Interviewer: The target is a Peptidase S26 domain-containing protein from Liliopsida: MAWTNFGFWARSVPHRIRNIPWQSISSEAVGRCFLVAKFACFIHVTNNYVFGVALVHGPSMLPTLNLSGDVLLVDRVSTHLGNVSIGDVVLIQSPEDPKKIVTKRVTGLEGDSVTFLVNPVHGERSMPRTLVVPKDHVWVTGDNPLLSRDSRHFGSVPYALIKGKAFCRVWPPEGFGLLNKGG

The starting antibody Fv is: VH: QVQLVESGGGVVQPGRSLRLSCAASGFSISDGSMHWVRQAPGKGLEWVAIIYVAVGRTYYADSVKGRFTISRDNSKNTLHLQMNSLRAEDTAIYYCARGWIAITYYGVSYVLDVWGQGTTVTVSS VL: QSVLTQPPSVSEAPRQRVTISCSGSSSISAGLAINWYQQFPGKAPKLLIYYNSYRASGVSDRFSGSKSGTSASLAISGLQSEDEAYYYCAAFLVSTQSFVFGGGTKLTVL

This is the structural model for those sequences.
Amino acid sequence: MAWTNFGFWARSVPHRIRNIPWQSISSEAVGRCFLVAKFACFIHVTNNYVFGVALVHGPSMLPTLNLSGDVLLVDRVSTHLGNVSIGDVVLIQSPEDPKKIVTKRVTGLEGDSVTFLVNPVHGERSMPRTLVVPKDHVWVTGDNPLLSRDSRHFGSVPYALIKGKAFCRVWPPEGFGLLNKGG
Amino acid sequence: QVQLVESGGGVVQPGRSLRLSCAASGFSISDGSMHWVRQAPGKGLEWVAIIYVAVGRTYYADSVKGRFTISRDNSKNTLHLQMNSLRAEDTAIYYCARGWIAITYYGVSYVLDVWGQGTTVTVSS
Amino acid sequence: QSVLTQPPSVSEAPRQRVTISCSGSSSISAGLAINWYQQFPGKAPKLLIYYNSYRASGVSDRFSGSKSGTSASLAISGLQSEDEAYYYCAAFLVSTQSFVFGGGTKLTVL
Repeated sequence: MAWTNFGFWARSVPHRIRNIPWQSISSEAVGRCFLVAKFACFIHVTNNYVFGVALVHGPSMLPTLNLSGDVLLVDRVSTHLGNVSIGDVVLIQSPEDPKKIVTKRVTGLEGDSVTFLVNPVHGERSMPRTLVVPKDHVWVTGDNPLLSRDSRHFGSVPYALIKGKAFCRVWPPEGFGLLNKGG
Repeated sequence: QVQLVESGGGVVQPGRSLRLSCAASGFSISDGSMHWVRQAPGKGLEWVAIIYVAVGRTYYADSVKGRFTISRDNSKNTLHLQMNSLRAEDTAIYYCARGWIAITYYGVSYVLDVWGQGTTVTVSS
Repeated sequence: QSVLTQPPSVSEAPRQRVTISCSGSSSISAGLAINWYQQFPGKAPKLLIYYNSYRASGVSDRFSGSKSGTSASLAISGLQSEDEAYYYCAAFLVSTQSFVFGGGTKLTVL
């Protein structure tokens, strides 16, 4: 009689532990991990190919952009489709430092004739220069031309170096809204 | 040496169509933007249309949108303005002009640096 | 309802200085690069000034331009009878990809 009660106790203890839905909890945990992974992949793809957020700084786009602290909403679809117009604010890979992304305004399109003065910051005398923007290139300038290194210095920019079009400031709240077209 | 010459103006009745041409010499119209600007009798200048010739992109004044079409023929180095559904208020001298981008130390200026002599369009009933 | 407003006419004696104003109607006009065009009766316009103050090629140094805020000015010194013409201020509106012209100012040399 007593040894049969021992067998009952052993089955009861493991059965109470077995009633914890370990398989259901594990399956739900795995499912939630996949959902988080799917969400992370969605955010990653969206940020790289559809829309992005960029923190910008520097004096070259004053007064349109502040010296620092601006957060911009970036449209990457328009640049993939070739929908870049004069007046657009773009993020470009710097031709002078490929590790840097800089913010400039499109001021000339493929085929446009441009006459410009080279900035004498480097002690060179200014002379007017004229060129035609090549195929698949744009001309970019900063809104603060005295403190901007742009197409006046490194020439027209290949369309492939345009990483996105910034169109809206989302931070700081005082400056929330669409970016101006610059003229 | 650089020159624009308009042609195709005339007298037409309301609702009719007219096609203007602008022949360019001394430069290629594919090297920039080309514009039409009109001036009604005794009035000021009114911008009509632009074409960015290389990319083929066009824009129009609201007063002519849907009725006028700007186009180019790069092989003949000519600019065209097809004017449909003409109205009395379209009566004007029509100029073609070359667009140019002038960049200064302080910023960017878009200008019309070369103008044709104009062609007269009269729309009267 | 022009974006750019000019007086209809100005007049001044020979060899004097005259100023033609061009006023913007909104904060948009404060950021505009103002150009000036000269038009003789029966002739096409000619570019005089670009980006507020830069003279086009071949333009006499008697012509000068300036801009402060929403107001731009064309000044002509040493007036000559040959300066009697219509003068237009203009700007390119990037948002609409279009030019706007002021109403024009007739300069009369007395």

How does it sit?

Designer: CDR-H3 pairs backbone to backbone with the target strand spanning Ser113 to Leu117, while CDR-H2 and CDR-L3 gather around Ile86. All structures and outcomes here are computed, not measured. H: and L: mark the binder's heavy and light chains, target residues have no prefix, and numbering is sequential along each chain.

Interviewer: Does H:R57W strengthen or weaken the complex?

Designer: It is predicted to weaken it greatly. H:Arg57 in CDR-H2 hydrogen-bonds to the Val84 backbone, and a rigid indole probably cannot match that reach. The mutant has no reliable placement.

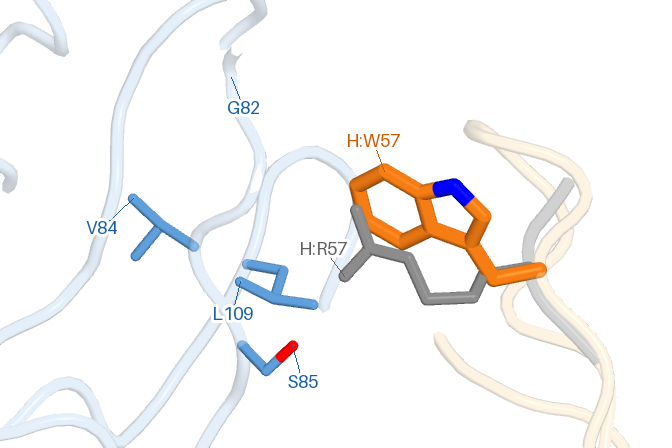
H:R57W on the earlier pose near Val84 and Ser85, with the old side chain gray, the new orange and target residues blue. These views use one predicted model apiece and draw its polar contacts as dashes; the description keeps to bonds found in a majority of the models.

Interviewer: Is H:Y110W harmful or helpful?

Designer: Very harmful, the prediction says. H:Tyr110 in CDR-H3 rests against Ile86 and hydrogen-bonds to the Thr107 backbone. Tryptophan is larger and lacks the hydroxyl, which may explain why the docking becomes uncertain.

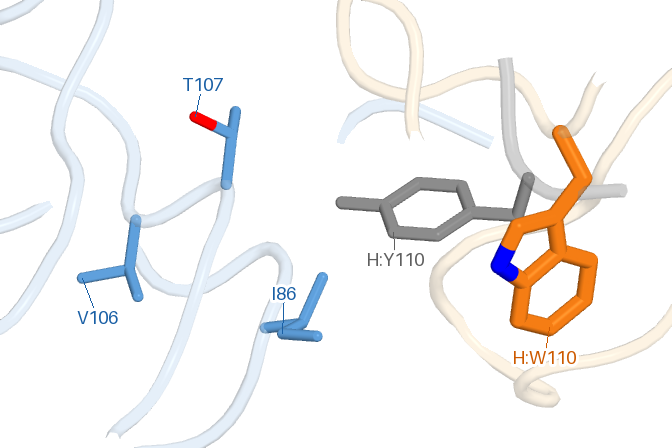
H:Y110W beside Ile86 and Thr107.

Interviewer: Does H:I103V+H:V108S damage binding?

Designer: It does; predicted binding suffers badly. In CDR-H3, H:Ile103 touches Val114, Phe116, Trp139 and Arg152, while H:Val108 touches Thr107. Both substitutions trim nonpolar surface, but neither can be singled out, and no dependable pose emerges.

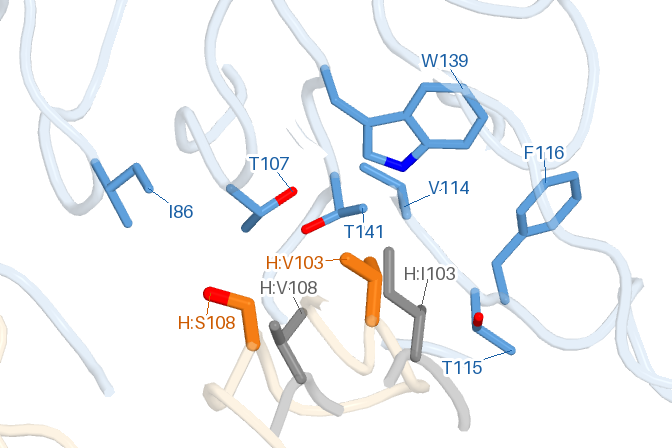
H:I103V+H:V108S with Thr107, Phe116 and Trp139.

Interviewer: Would H:W100N make the binder better?

Designer: Probably not; the prediction looks unchanged. H:Trp100 in CDR-H3 lies against Ser113, Thr115 and Thr130. Asparagine gives up that packing but keeps a hydrogen bond to Thr115 and adds one to Ser113, while H:Asp31 loses its own to Ser113. These small polar residues seem to accept either partner. The starting design remains the running best.

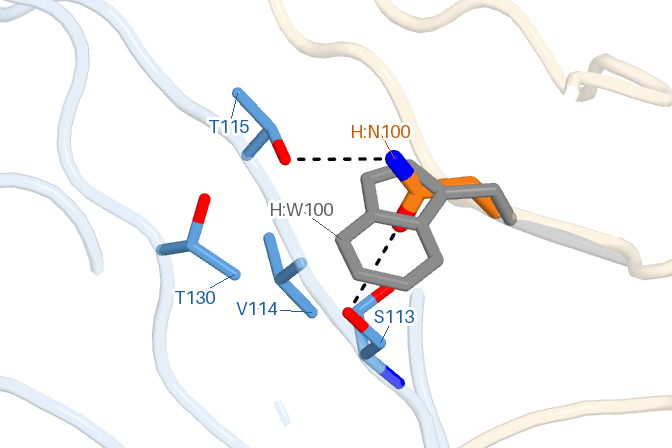
H:W100N with Ser113, Thr115 and Thr130.

Interviewer: What verdict would you give H:Y110T?

Designer: Unfavourable; computed binding drops steeply, with no trustworthy pose. Threonine has a hydroxyl, but is probably too short to cover Ile86 and reach Thr107. With tryptophan also failing, tyrosine's particular shape appears to matter.

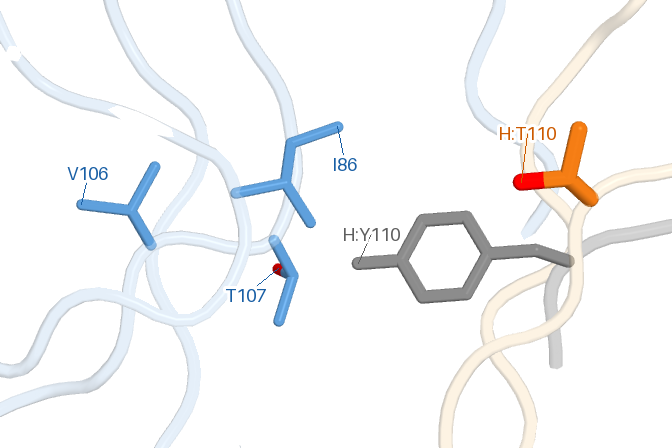
H:Y110T beside Ile86 and Thr107.

Interviewer: Does H:V108Y strengthen or weaken the complex?

Designer: It weakens the modelled complex sharply. Valine's compact side chain sits against Thr107, where a ring may not fit, though the mutant's placement is too uncertain to show a clash.

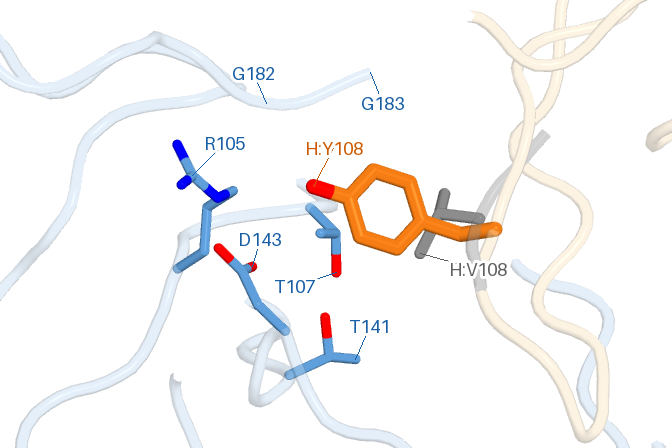
H:V108Y with Arg105, Thr107 and Thr141.

Interviewer: Is H:Y106D+H:V108S harmful or helpful?

Designer: Very harmful, going by the prediction, which finds no convincing pose. In CDR-H3, H:Tyr106 leans on Leu146 and H:Val108 on Thr107. Smaller, more polar replacements plausibly give up both contacts, but their effects cannot be separated.

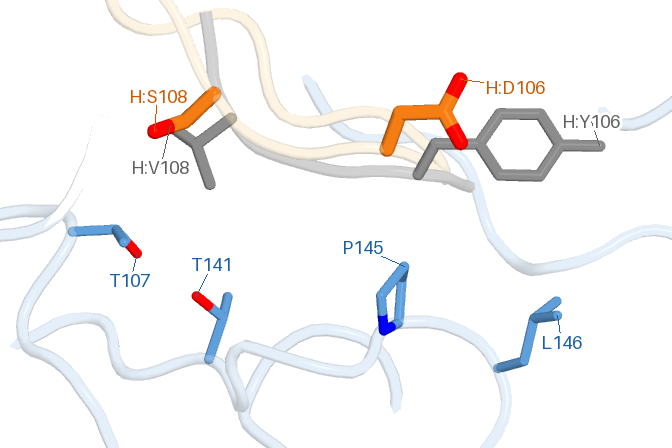
H:Y106D+H:V108S with Thr107 and Leu146.

Interviewer: Does H:V55I+L:G31R damage binding?

Designer: It doesn't; predicted binding improves. H:Val55 in CDR-H2 only grazes Glu110, whereas the longer isoleucine packs against it. In CDR-L1, glycine has no steady contact, and arginine just brushes the target's terminal Gly183. Either could contribute, and both enter the running best.

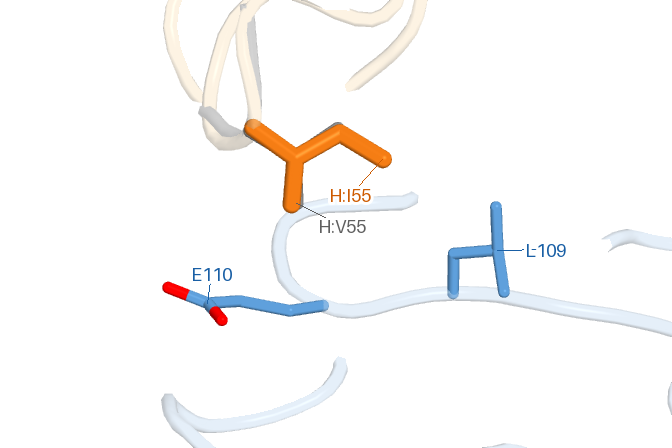
H:V55I with Leu109 and Glu110.

Interviewer: Would H:I103D+L:V94R make the binder better?

Designer: Probably, yes; predicted binding rises, and both carry forward. H:Asp103 keeps isoleucine's backbone bonds to Thr115 and Leu117, gives up Val114, and hydrogen-bonds to Trp139 and Thr141, so this pocket accommodates a polar group. In CDR-L3, L:Val94 touches Ile86 and Lys181. Arginine adds Gly87, Gly182 and a backbone bond with Gly183, despite the like charge of nearby Arg105. L:Arg31 also settles against Asn180. Neither substitution earns the credit alone.

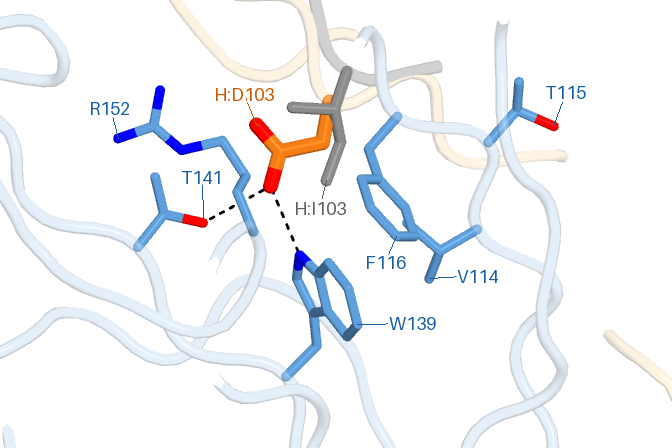
H:I103D with Phe116, Trp139, Thr141 and Arg152.

Interviewer: What verdict would you give L:R31G+L:R94V?

Designer: Unfavourable; predicted binding falls a long way. These reversions lose the contacts with Asn180 and Gly87 and the backbone bond with Gly183. H:Asp103 gains a salt bridge with Arg152, which evidently does not compensate. At least one arginine seems important, perhaps for holding the target's tail, so both stay.

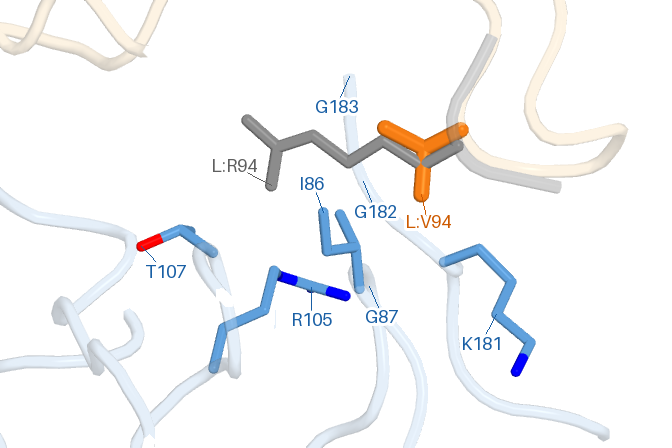
L:R94V with Ile86, Gly87, Lys181 and Gly183.

Interviewer: Does H:A102F strengthen or weaken the complex?

Designer: It is predicted to strengthen it, and joins the running best. Alanine in CDR-H3 hardly reaches Thr115, while phenylalanine packs against it. H:Asp103 also forms the Arg152 salt bridge, and H:Tyr105 trades Leu146 for Pro145 and Arg152. The ring may both cover the strand and settle the loop.

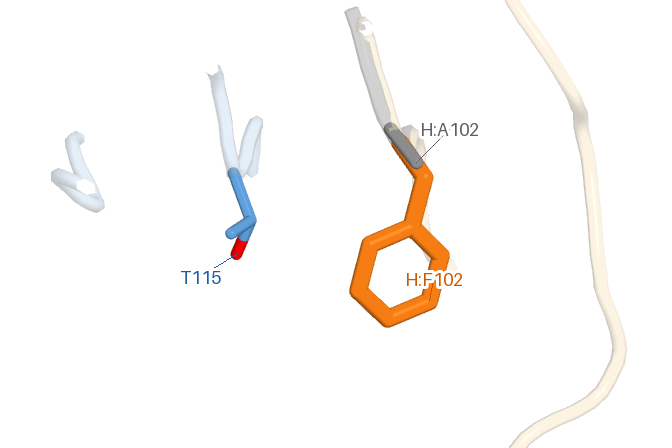
H:A102F beside Thr115.

Interviewer: Is H:T104I+H:Y105F harmful or helpful?

Designer: Neither, apparently, in the prediction, so neither is kept. At this turn of CDR-H3, threonine and isoleucine alike only skim Leu117. Phenylalanine retains tyrosine's contacts with Pro120 and Pro145 and its backbone bond to Arg152, gaining Leu146 but losing Val121, His153 and the Arg152 packing. The hydroxyl looks dispensable.

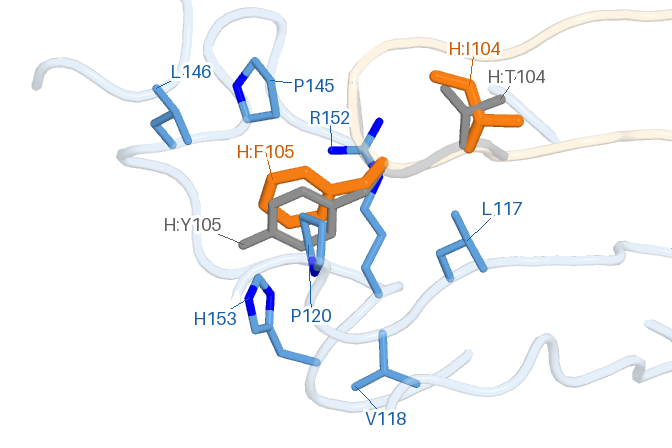
H:T104I+H:Y105F with Leu117, Pro120, Pro145 and Arg152.

Interviewer: Does H:I55R+L:R94K damage binding?

Designer: It doesn't; predicted binding is stable, and the running best stands. H:Arg55 swaps packing on Glu110 for a hydrogen bond to the Leu81 backbone, as neighbouring CDR-H2 contacts shift. L:Lys94 preserves arginine's contacts with Ile86, Gly87 and Lys181 and the Gly183 backbone bond, suggesting that either long, basic side chain can serve.

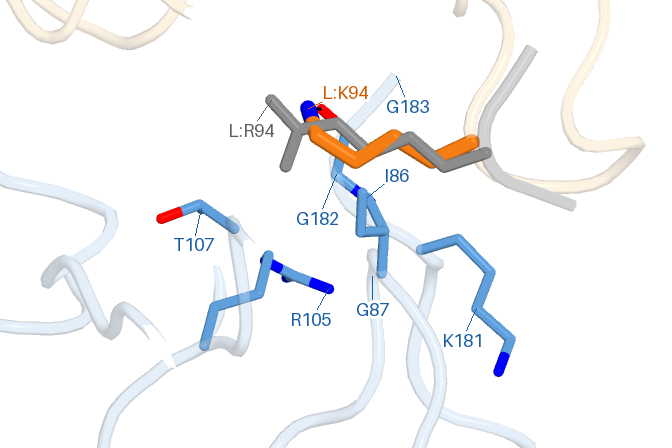
L:R94K with Ile86, Lys181, Gly182 and Gly183.

Interviewer: Would H:Y106R+H:G107D make the binder better?

Designer: Probably not; the prediction looks far worse and offers no credible pose. H:Tyr106 now rests on Pro120, and H:Gly107 lies just within reach of Arg152. Losing the ring or glycine's flexibility could disturb CDR-H3, but the contacts cannot say which.

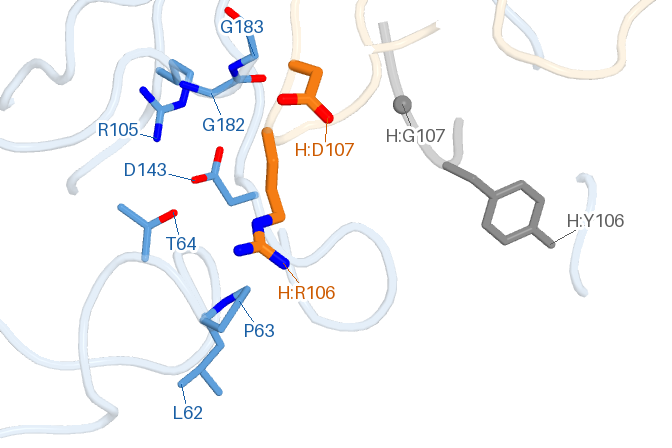
H:Y106R+H:G107D on the earlier pose, with Arg105, Asp143 and Gly183.

Interviewer: What verdict would you give H:V108T+H:Y110T?

Designer: Unfavourable; computed binding plunges and the placement is unreliable. Both original residues pack against Thr107, and tyrosine also covers Ile86. H:Y110T already fails alone in the starting design, so this says little about threonine at H:108.

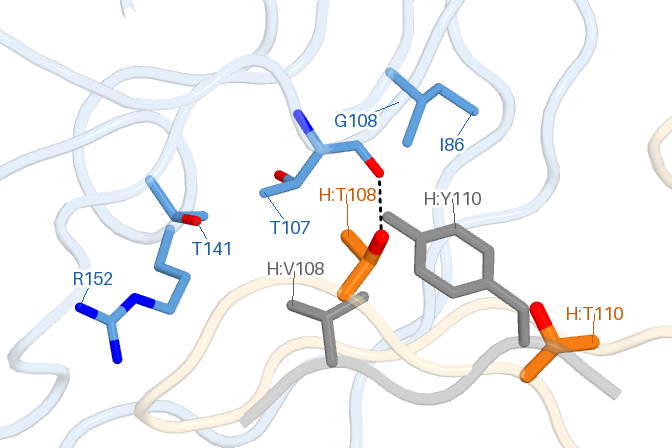
H:V108T+H:Y110T with Ile86 and Thr107.

Interviewer: Which design is best overall?

Designer: The one carrying H:V55I+H:A102F+H:I103D+L:G31R+L:V94R. It is predicted to bind far better than the start, with a confidently modelled interface: VH: QVQLVESGGGVVQPGRSLRLSCAASGFSISDGSMHWVRQAPGKGLEWVAIIYVAIGRTYYADSVKGRFTISRDNSKNTLHLQMNSLRAEDTAIYYCARGWIFDTYYGVSYVLDVWGQGTTVTVSS VL: QSVLTQPPSVSEAPRQRVTISCSGSSSISARLAINWYQQFPGKAPKLLIYYNSYRASGVSDRFSGSKSGTSASLAISGLQSEDEAYYYCAAFLRSTQSFVFGGGTKLTVL

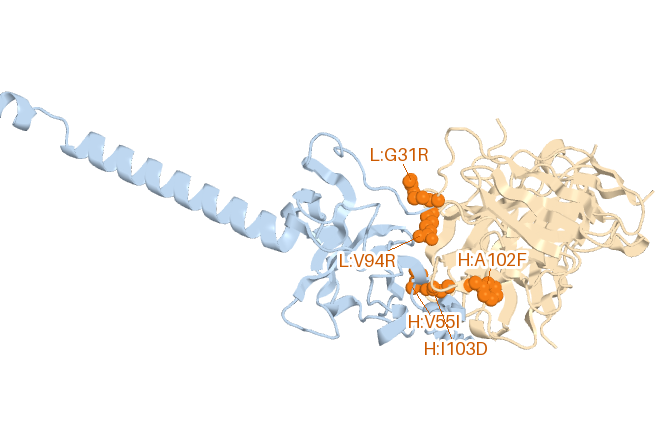
The final complex, with the target pale blue, the binder pale orange and changed side chains as orange spheres.

Interviewer: What does this target want from a binder?

Designer: The predictions favour CDR-H3 backbone pairing along Ser113 to Leu117, with phenylalanine at H:102 covering Thr115. They favour keeping H:Arg57 by Val84, and H:Tyr110 and the compact H:Val108 at the Ile86 and Thr107 patch. Long, basic side chains at L:31 and L:94 suit the target's tail, and aspartate at H:103 fits beside Trp139 and Arg152, though none is tested alone.

There is some latitude at H:55, H:100 and H:104, and either tyrosine or phenylalanine appears to serve at H:105. The predictions argue against tryptophan at H:57, a large ring at H:108, resizing H:Tyr110 and removing both light-chain arginines. On evidence from paired substitutions only, they also discourage a charge in place of H:Tyr106.